The surface this nanobody covers is a patch of helices, with the loop between two of them, on a response regulator transcription factor from Eggerthella sinensis. The target sequence may represent just one domain of the protein.

Target: EAPEDAARRLSQSIVARCDEIAAAYALSPRETEVFMLLAQGRTCSFVQEELVLAESTVKTHMSHIYGKLGVSGRQEMMDLLFGESKEKTGA

Starting nanobody: QVQLVESGGGLVQAGGSLRLSCTASGRTSSIAAMAWFRQAPGKEREFLATVSWRYGRTYYMDSVKGRFTISRDKGKNTVYLQMDSLKPEDTAVYYCTALIRGGGATVYWGQGTQVTVSS

The predicted pose of the binder on its target:
Amino acid sequence: EAPEDAARRLSQSIVARCDEIAAAYALSPRETEVFMLLAQGRTCSFVQEELVLAESTVKTHMSHIYGKLGVSGRQEMMDLLFGESKEKTGA
Amino acid sequence: QVQLVESGGGLVQAGGSLRLSCTASGRTSSIAAMAWFRQAPGKEREFLATVSWRYGRTYYMDSVKGRFTISRDKGKNTVYLQMDSLKPEDTAVYYCTALIRGGGATVYWGQGTQVTVSS
């Protein structure tokens, strides 16, 4: 398998995971847009500019997203989405 | 693969209480959080509450905050939903979910348990 094809497949798989989570956990359309940008590694400032939202509005969306997913913040969300499963060593 | 089995549903009078349970089996070490949803006839599925598995953090929708309590017992791989001050509008099929870390399927669903609140 060519490296470019593997990378494209991984990116598509990550998007599919994020779409599945957004749908299952009933994220609002705005929450979904914020979630997808955060999952891409974008900063809160980038989200504000891209979606034309005030800082307080973005932070409110982030709080709701983190709450629904059971994560405490950005790093834990990224670990959920992209981290290696440690299921056999679950310490 | 994770299998989820809900129990504890039934018929209860308005103002009453029920406790739902959902036990996870299979490859449960990858569970990051468990949650409860409900779906009333003719309505869309509604998120209610989540509990993080490792640390036990909880989050509730305003519609149930103060009346419903989510909790978990890691030793039994079980999540609970204590429902107090039940109202007829709480009548629905209640589903538990498991959110999975890493690759493969991301969300698993139980088959649901019926809760009916009579006036």
């Amino acid at each position: 398998e060519a490296p470019e094809d593997a990378a494209r497949r991984l990116s598509q798989s990550i998007v599919a995971r994020c779409d599945e989570i957004a749908a299952a956990y009933a994220l609002s359309p705005r929450e979904t847009e914020v979630f997808m940008l955060l999952a891409q590694g974008r900063t809160c400032s980038f989200v504000q500019e891209e979606l034309v939202l005030a800082e307080s509005t973005v932070k409110t969306h982030m709080s709701h997203i983190y709450g629904k997913l059971g994560v405490s913040g950005r790093q834990e969300m990224m670990d959920l989405l992209f981290g290696e499963s440690k299921e056999k060593t679950g310490a | 693969q994770v299998q989820l089995v809900e129990s504890g549903g039934g018929l209860v009078q308005a103002g009453g209480s029920l406790r739902l349970s959902c036990t996870a089996s299979g490859r449960t070490s990858s569970i990051a959080a468990m949650a409860w949803f409900r779906q009333a006839p003719g309505k869309e599925r509604e998120f209610l509450a989540t509990v993080s598995w490792r640390y036990g953090r909880t989050y509730y929708m305003d519609s149930v905050k103060g009346r419903f309590t989510i909790s978990r017992d890691k030793g039994k791989n079980t999540v609970y939903l204590q429902m107090d001050s039940l109202k007829p509008e709480d009548t629905a099929v209640y589903y538990c979910t498991a959110l999975i870390r890493g690759g493969g399927a991301t969300v698993y669903w139980g088959q649901g348990t019926q809760v009916t609140v009579s006036s």

Residues are numbered sequentially along each chain, without an antibody numbering scheme. All structures and outcomes here are computed, with each effect resting on how a prediction rates the interface, and nothing is measured.

At the start, the binder's CDR3 lies across the target's Arg17, Ile21, Tyr25, Leu69 and Leu80. CDR2 meets the target's Gly67, Lys68, Gly70 and Glu76, while framework aromatics cover its Ala24 and Tyr25. Each design is made from the reference, the best design so far, and compared with it. Substitutions are always in the binder.

Design 1 combines R27H, Y55W, L99E and R101P. Arg27 has no steady target contact, Tyr55 grazes the target's Glu76, Leu99 sits among its Ile21, Tyr25, Leu69 and Leu80, and Arg101 leans on its Leu80. The calculation strongly disfavors the set and yields no reliable complex. Burying a glutamate among hydrophobic side chains is a plausible cause, though the four substitutions cannot be separated.

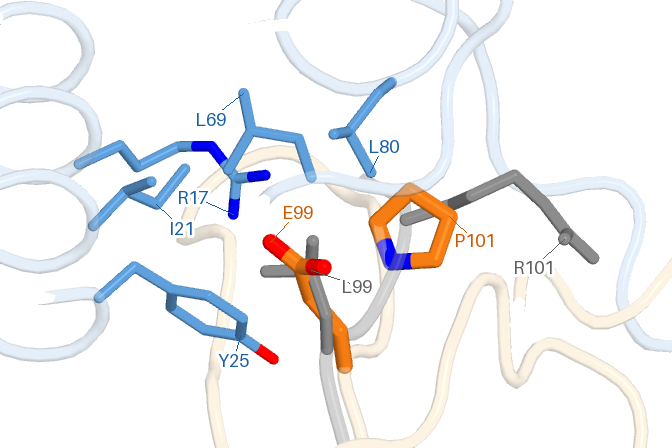
L99E and R101P overlaid on the earlier pose near target Arg17, Ile21, Tyr25, Leu69 and Leu80, with old side chains gray, new ones orange and target residues blue. Throughout, dashed lines are the polar contacts of just the one model drawn; a bond that most other predictions lack is treated as absent in the text.

Design 2 is T106S in CDR3, where threonine hydrogen-bonds to the target's Arg17 and Glu20 and touches its Ile21. The calculation is indifferent. Serine keeps the bond to Arg17 and still contacts Glu20 and Ile21, suggesting that the methyl group adds little.

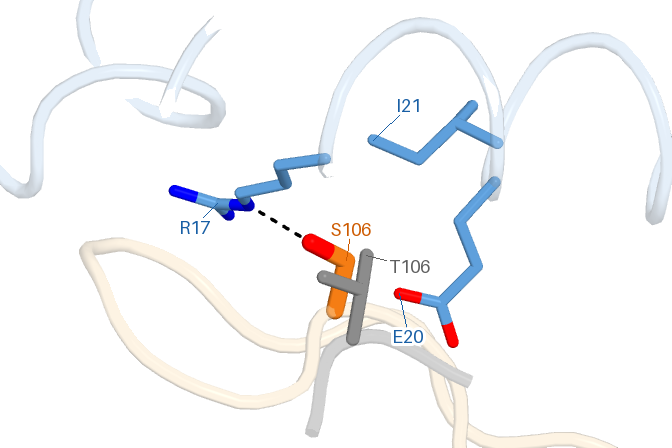
T106S beside target Arg17, Glu20 and Ile21.

Design 3 is A32Q in CDR1, replacing an alanine that just reaches the target's Leu80. It is favored by the calculation and becomes the reference. Glutamine hydrogen-bonds to the target's Gly70 backbone and Glu76 and lies against its Val71 and Leu80. Binder Thr50 gains a bond to the target's Lys68 backbone, and CDR3 contacts shift. The longer side chain probably bridges a gap, delivering an amide to polar partners that alanine cannot reach.

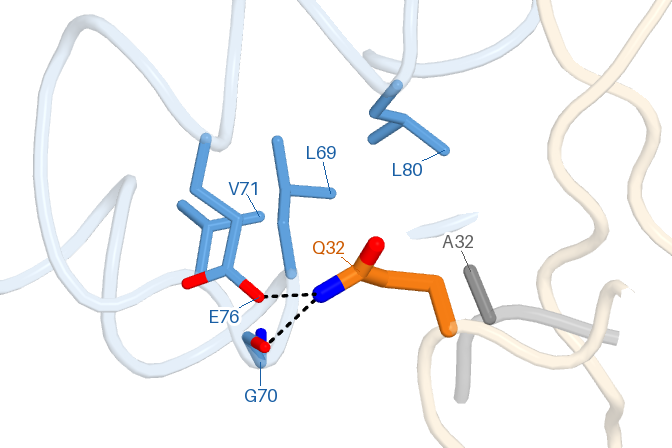
A32Q with target Leu69, Gly70, Val71, Glu76 and Leu80.

Design 4, A105G, removes a CDR3 methyl group that rests on the target's Ile21 and Leu80. The calculation disfavors it. Gly105 and binder Gly102 both form backbone hydrogen bonds with Leu80, but in this version of the loop these apparently do not make up for lost packing or added flexibility.

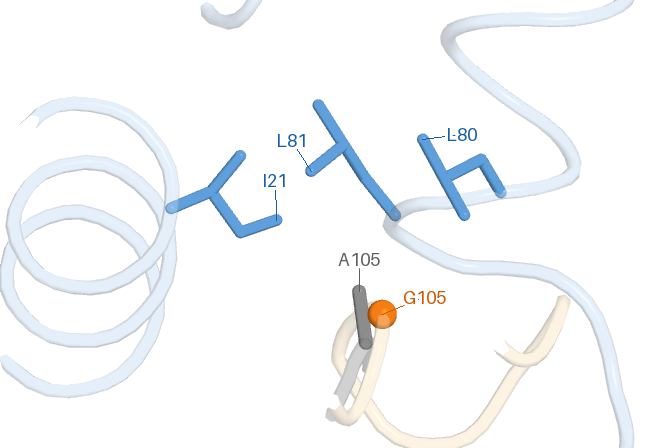
A105G near target Ile21, Leu80 and Leu81.

Design 5 pairs L99M with G103N. Leu99 contacts the target's Tyr25, Leu69 and Leu80, and the Gly103 backbone bonds to its Arg17. This pair is disfavored. Methionine reaches Ile21 but loses Leu69, while asparagine only skims the target's Arg17 and Gly83. A branched leucine may fill the hydrophobic patch better, but either substitution could be responsible.

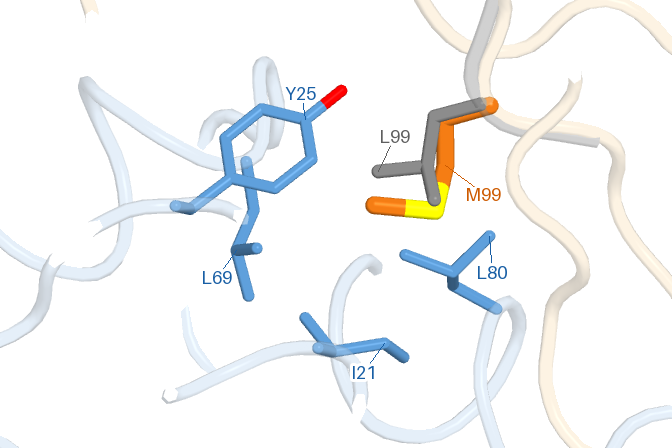
L99M among target Ile21, Tyr25, Leu69 and Leu80.

Design 6 is A33V in CDR1, where alanine lightly touches the target's Leu69 and Gly70. The calculation disfavors it by a wide margin. Valine presses against the target's Tyr25, Leu69 and Gly70, but binder Gln32 loses its packing with Val71 and Glu76, and binder Thr50 loses its bond to Lys68. The branched side chain seems to wedge its neighbors away from the target.

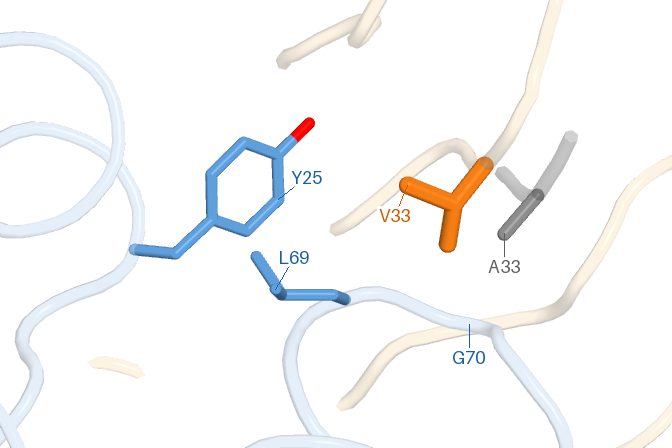
A33V against target Tyr25, Leu69 and Gly70.

Design 7 combines A33S and G103N, changing the same alanine near the target's Leu69 and Gly70 and the glycine bonded to its Arg17. The calculation favors the pair, which is carried forward. Ser33 hydrogen-bonds to the Leu69 backbone, while Asn103 has only glancing contact with the target's Arg17, Gly83 and Glu84. A small hydroxyl satisfying a backbone group is an appealing explanation, although neither substitution is tested alone.

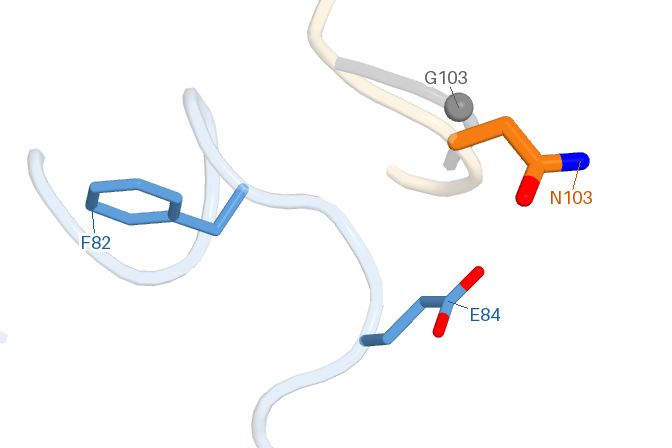
G103N near target Phe82 and Glu84.

Design 8 brings Y55K, Y59A, G104S and V107Y. Tyr55 makes no steady contact, Tyr59 covers the target's His64, Gly67 and Lys68, Gly104 hovers near its Arg17, Leu80, Leu81 and Gly83, and Val107 rests on its Ala24 and Tyr25. The result is heavily disfavored, with no dependable binding geometry. Removing one aromatic ring from the interface while forcing another into a valine's space could both do harm.

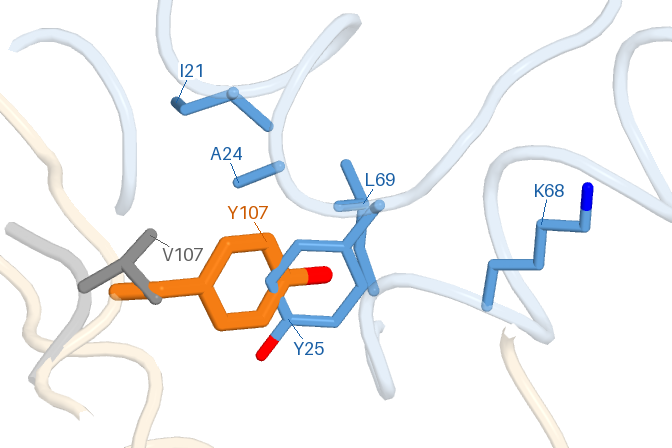
V107Y overlaid on the earlier pose, with target Ile21, Ala24, Tyr25, Lys68 and Leu69.

Design 9 carries R57Q, Y59S, L99F and I100L. Arg57 now only brushes the target's Ser72, and Ile100 its Leu80. Tyr59 lies along the target's His64, Gly67 and Lys68, and Leu99 against its Tyr25, Leu69 and Leu80. The calculation strongly disfavors the combination and cannot place the binder with confidence. Suspicion falls on positions 59 and 99, which have the most packing to lose.

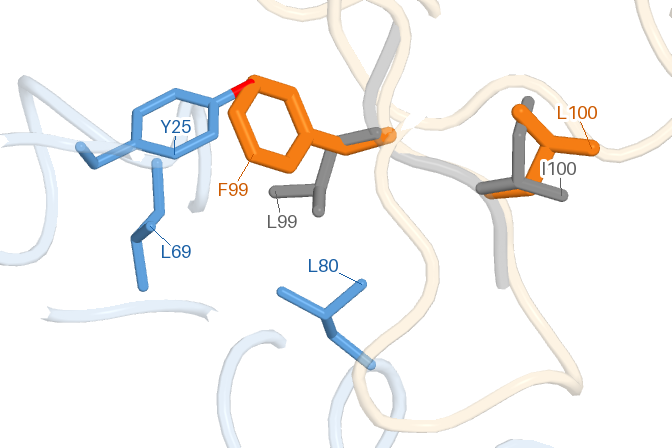
L99F and I100L overlaid on the earlier pose, near target Tyr25, Leu69 and Leu80.

Design 10 joins S33T and S52N. Ser33 bonds to the target's Leu69 backbone, and Ser52 in CDR2 rests against its Gly70. Together they are strongly disfavored. Threonine keeps the bond and adds packing with Leu69 and Gly70, and asparagine bonds to the target's Gly70 backbone and Glu76. Binder Gly104 gains a backbone bond to the target's Leu81, but Thr50 loses its bond to Lys68, as it does with A33V. Crowding beside the target loop may outweigh the new bonds.

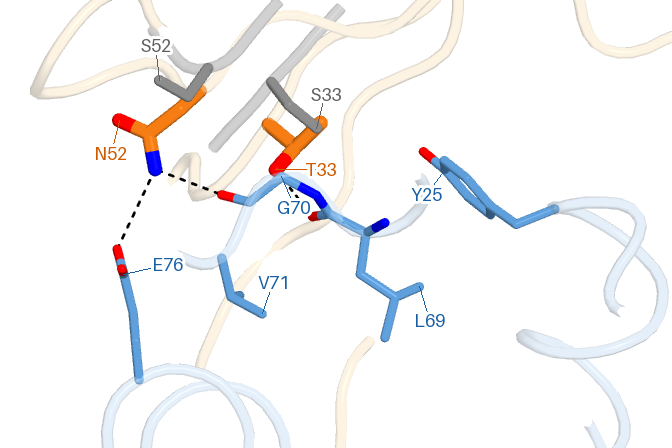
S33T and S52N with target Tyr25, Leu69, Gly70, Val71 and Glu76.

Design 11 makes Y55W and G102Q. Tyr55 has no lasting contact, and Gly102 is at the fringe of the target's Gly83. The calculation shows no preference. Neither new side chain engages the target, so both probably face solvent.

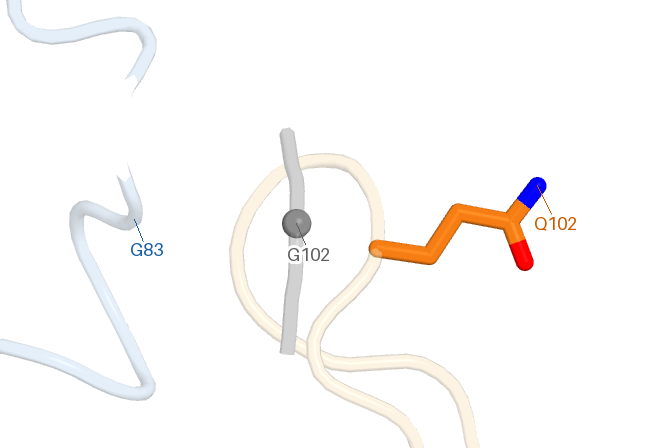
G102Q near target Gly83.

Design 12 applies A105G to the current reference, in which Ala105 touches the target's Ile21 and Leu80 and shares a backbone bond with Leu80. It comes out level. Glycine retains only faint contact with the target's Ile21, Leu80 and Leu81. The contacts do not explain why a substitution disfavored in design 4 is tolerated here; its effect appears to depend on the surrounding sequence.

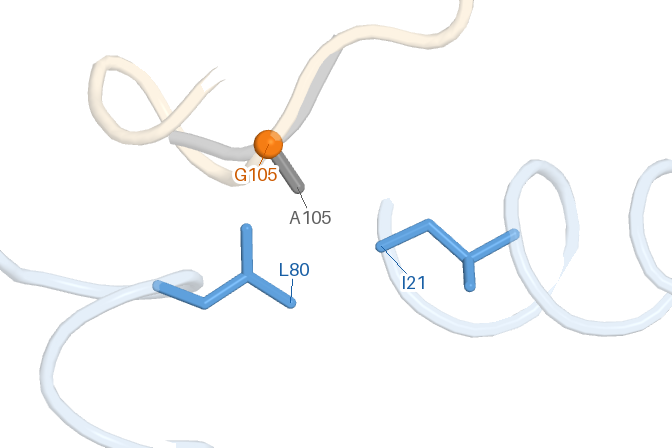
A105G beside target Ile21 and Leu80.

Design 13 is S33T alone, at the serine bonded to the target's Leu69 backbone. It is disfavored by the calculation. The bond survives, and threonine also presses on the target's Leu69 and Gly70. Since only a methyl group is added, space is the likely limit, consistent with the valine result. This may account for part of the loss in design 10.

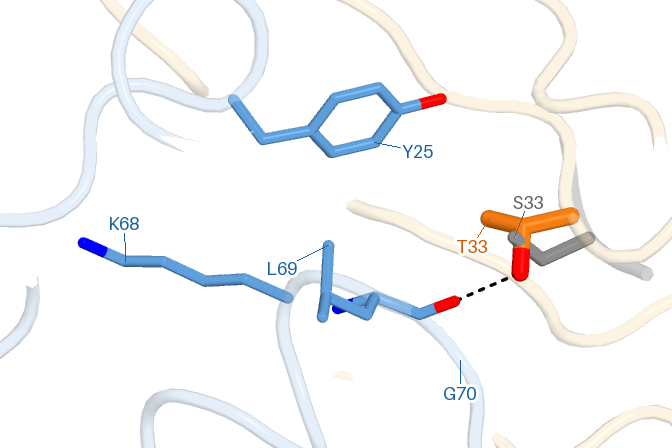
S33T with target Tyr25, Lys68, Leu69 and Gly70.

Design 14 combines S52Q and T97K. Ser52 touches the target's Gly70, and Thr97 hydrogen-bonds to its Tyr25. The calculation neither favors nor disfavors the pair. Glutamine adds bonds to the target's Ser72 and Glu76, and lysine bonds to its Ala24 backbone instead of Tyr25. Framework Phe47 and Trp109 lose contact with Tyr25 and Ala24, respectively, so gains and losses may cancel.

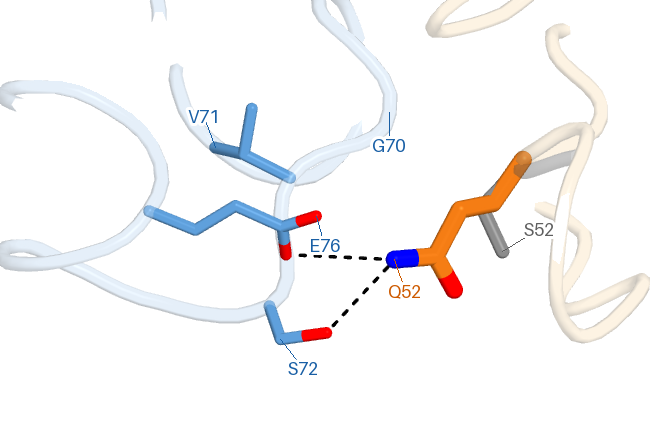
S52Q with target Gly70, Val71, Ser72 and Glu76.

Design 15 is Y55F, at a CDR2 tyrosine without a steady partner. The outcome is essentially unchanged. Phenylalanine finds no partner either, which suggests that the hydroxyl is dispensable in this reference.

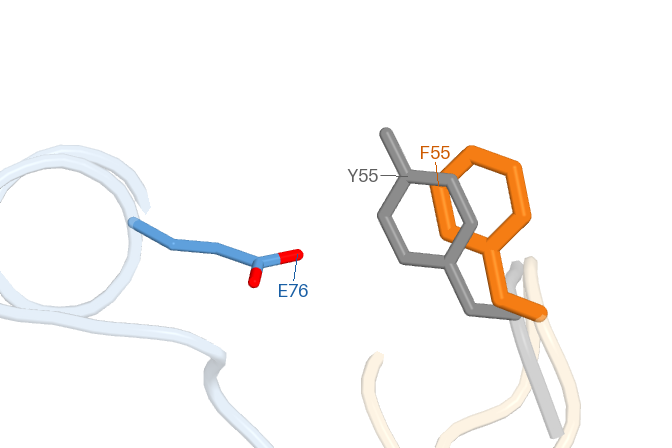
Y55F near target Glu76.

Design 16 introduces S52N, I100S, G102D and A105G. Ser52 rests against the target's Gly70, Ile100 grazes its Leu80, Gly102 grazes its Gly83, and Ala105 contacts its Ile21 and Leu80, with a backbone bond to the latter. The calculation favors the set, and it becomes the reference. Asn52 bonds to the target's Gly70 backbone and Glu76, while Ser100, Asp102 and Gly105 make little or no contact. Binder Ser33 settles against Gly70, and the Gly104 backbone bonds to the target's Arg17. Asparagine may fit here because its neighbor is serine rather than the threonine of design 10, but the CDR3 substitutions could equally contribute.

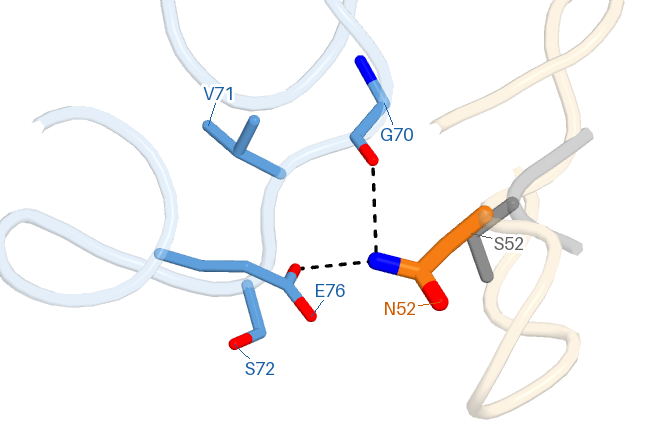
S52N with target Gly70, Val71, Ser72 and Glu76.

Design 17 consists of S33H, R57Y, L99F and R101I. Ser33 sits at the target's Leu69 and Gly70, Arg57 skims its Ser72, Leu99 contacts its Tyr25, Leu69 and Leu80, and Arg101 leans on its Leu80. The calculation disfavors this sharply, leaving the complex uncertain. Rings at positions 33 and 99 may both be too large, though neither is isolated here.

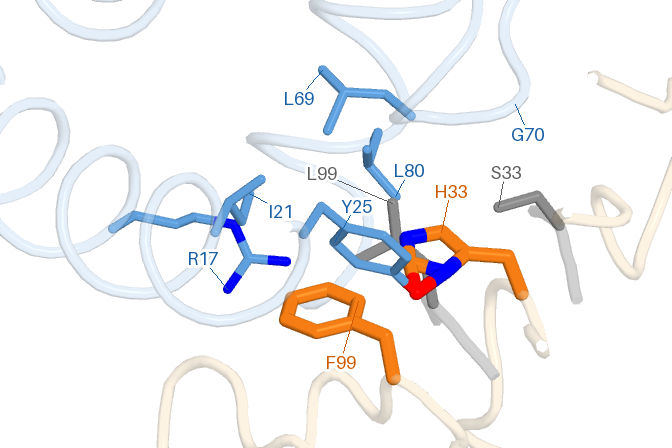
L99F and S33H overlaid on the earlier pose, with target Arg17, Ile21, Tyr25, Leu69, Gly70 and Leu80.

Design 18 is S33F, replacing the serine that bonds to the target's Leu69 backbone and touches its Gly70. This single substitution is strongly disfavored, and no credible pose emerges. Phenylalanine cannot make the side-chain hydrogen bond and presumably overfills a site already tight for threonine.

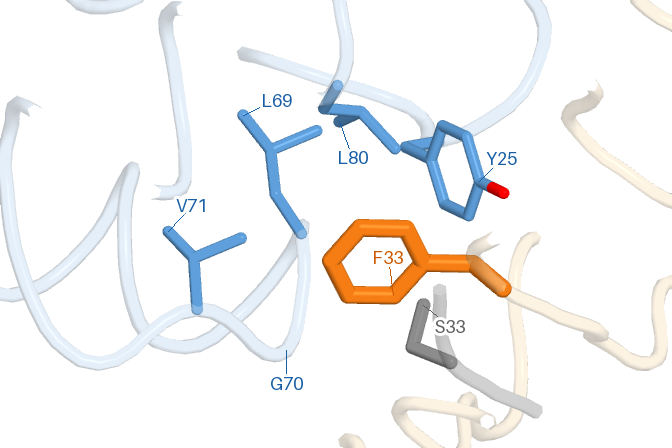
S33F overlaid on the earlier pose, among target Tyr25, Leu69, Gly70, Val71 and Leu80.

Design 19 pairs Q32N with G104M. Gln32 bonds to the target's Gly70 backbone and Glu76 and contacts its Val71 and Leu80, while the Gly104 backbone bonds to its Arg17. The calculation disfavors the pair. Asn32 bonds to the target's Leu69 backbone instead and keeps only the Leu80 packing, and binder Asn52 loses its bond to Glu76. Met104 touches the target's Leu81, and the Arg17 bond passes to binder Asn103. The shorter amide probably cannot sustain the network around Glu76, although methionine may share the blame.

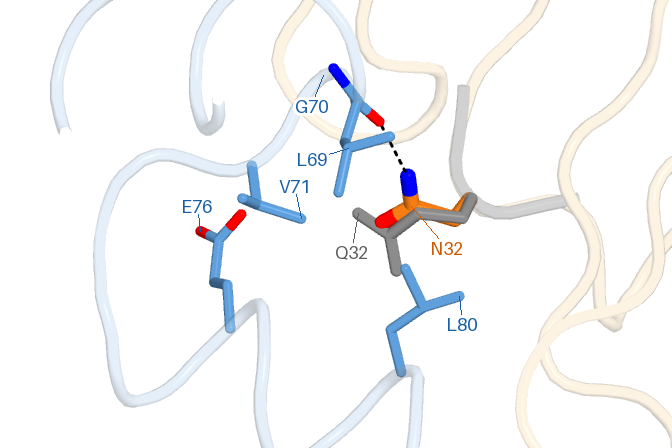
Q32N with target Leu69, Gly70, Val71, Glu76 and Leu80.

The best design overall is design 16, carrying A32Q, A33S, S52N, I100S, G102D, G103N and A105G. The calculation strongly favors it over the start and predicts its interface with confidence. In this model, binder Arg54 also forms a salt bridge with the target's Glu84, and binder Tyr55 rests against its Glu76.

Final nanobody: QVQLVESGGGLVQAGGSLRLSCTASGRTSSIQSMAWFRQAPGKEREFLATVNWRYGRTYYMDSVKGRFTISRDKGKNTVYLQMDSLKPEDTAVYYCTALSRDNGGTVYWGQGTQVTVSS

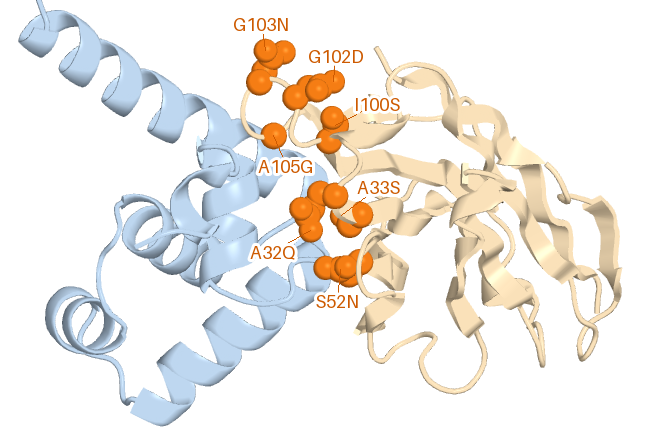
The whole final complex, with the target pale blue, the binder pale orange and side chains that differ from the start as orange spheres.

The predictions favor a binder that meets the target's Leu69 and Gly70 backbone and its Glu76 with polar side chains of the proper length. The clearest single gain is glutamine at binder position 32. Serine at 33 and asparagine at 52 complete that network, although each arrives alongside other substitutions.

Next to this, the favored designs keep hydrophobic cover. Binder Leu99 sits on the target's Tyr25, Leu69 and Leu80, Val107 on its Ala24 and Tyr25, and Tyr59 along its His64, Gly67 and Lys68, with framework Phe37 and Phe47 also against Tyr25. Every design that replaces Leu99, Val107 or Tyr59 is disfavored, though always with other substitutions present. Positions 55, 102 and 106 tolerate the alternatives tried when those changes avoid the core, and glycine at 105 depends on context.

What the predictions most clearly advise against is branching or bulk at position 33, and less certainly a shorter amide at 32 or a charge or ring at 99. On this surface, added contacts appear to help only when the side chain fits without displacing its neighbors.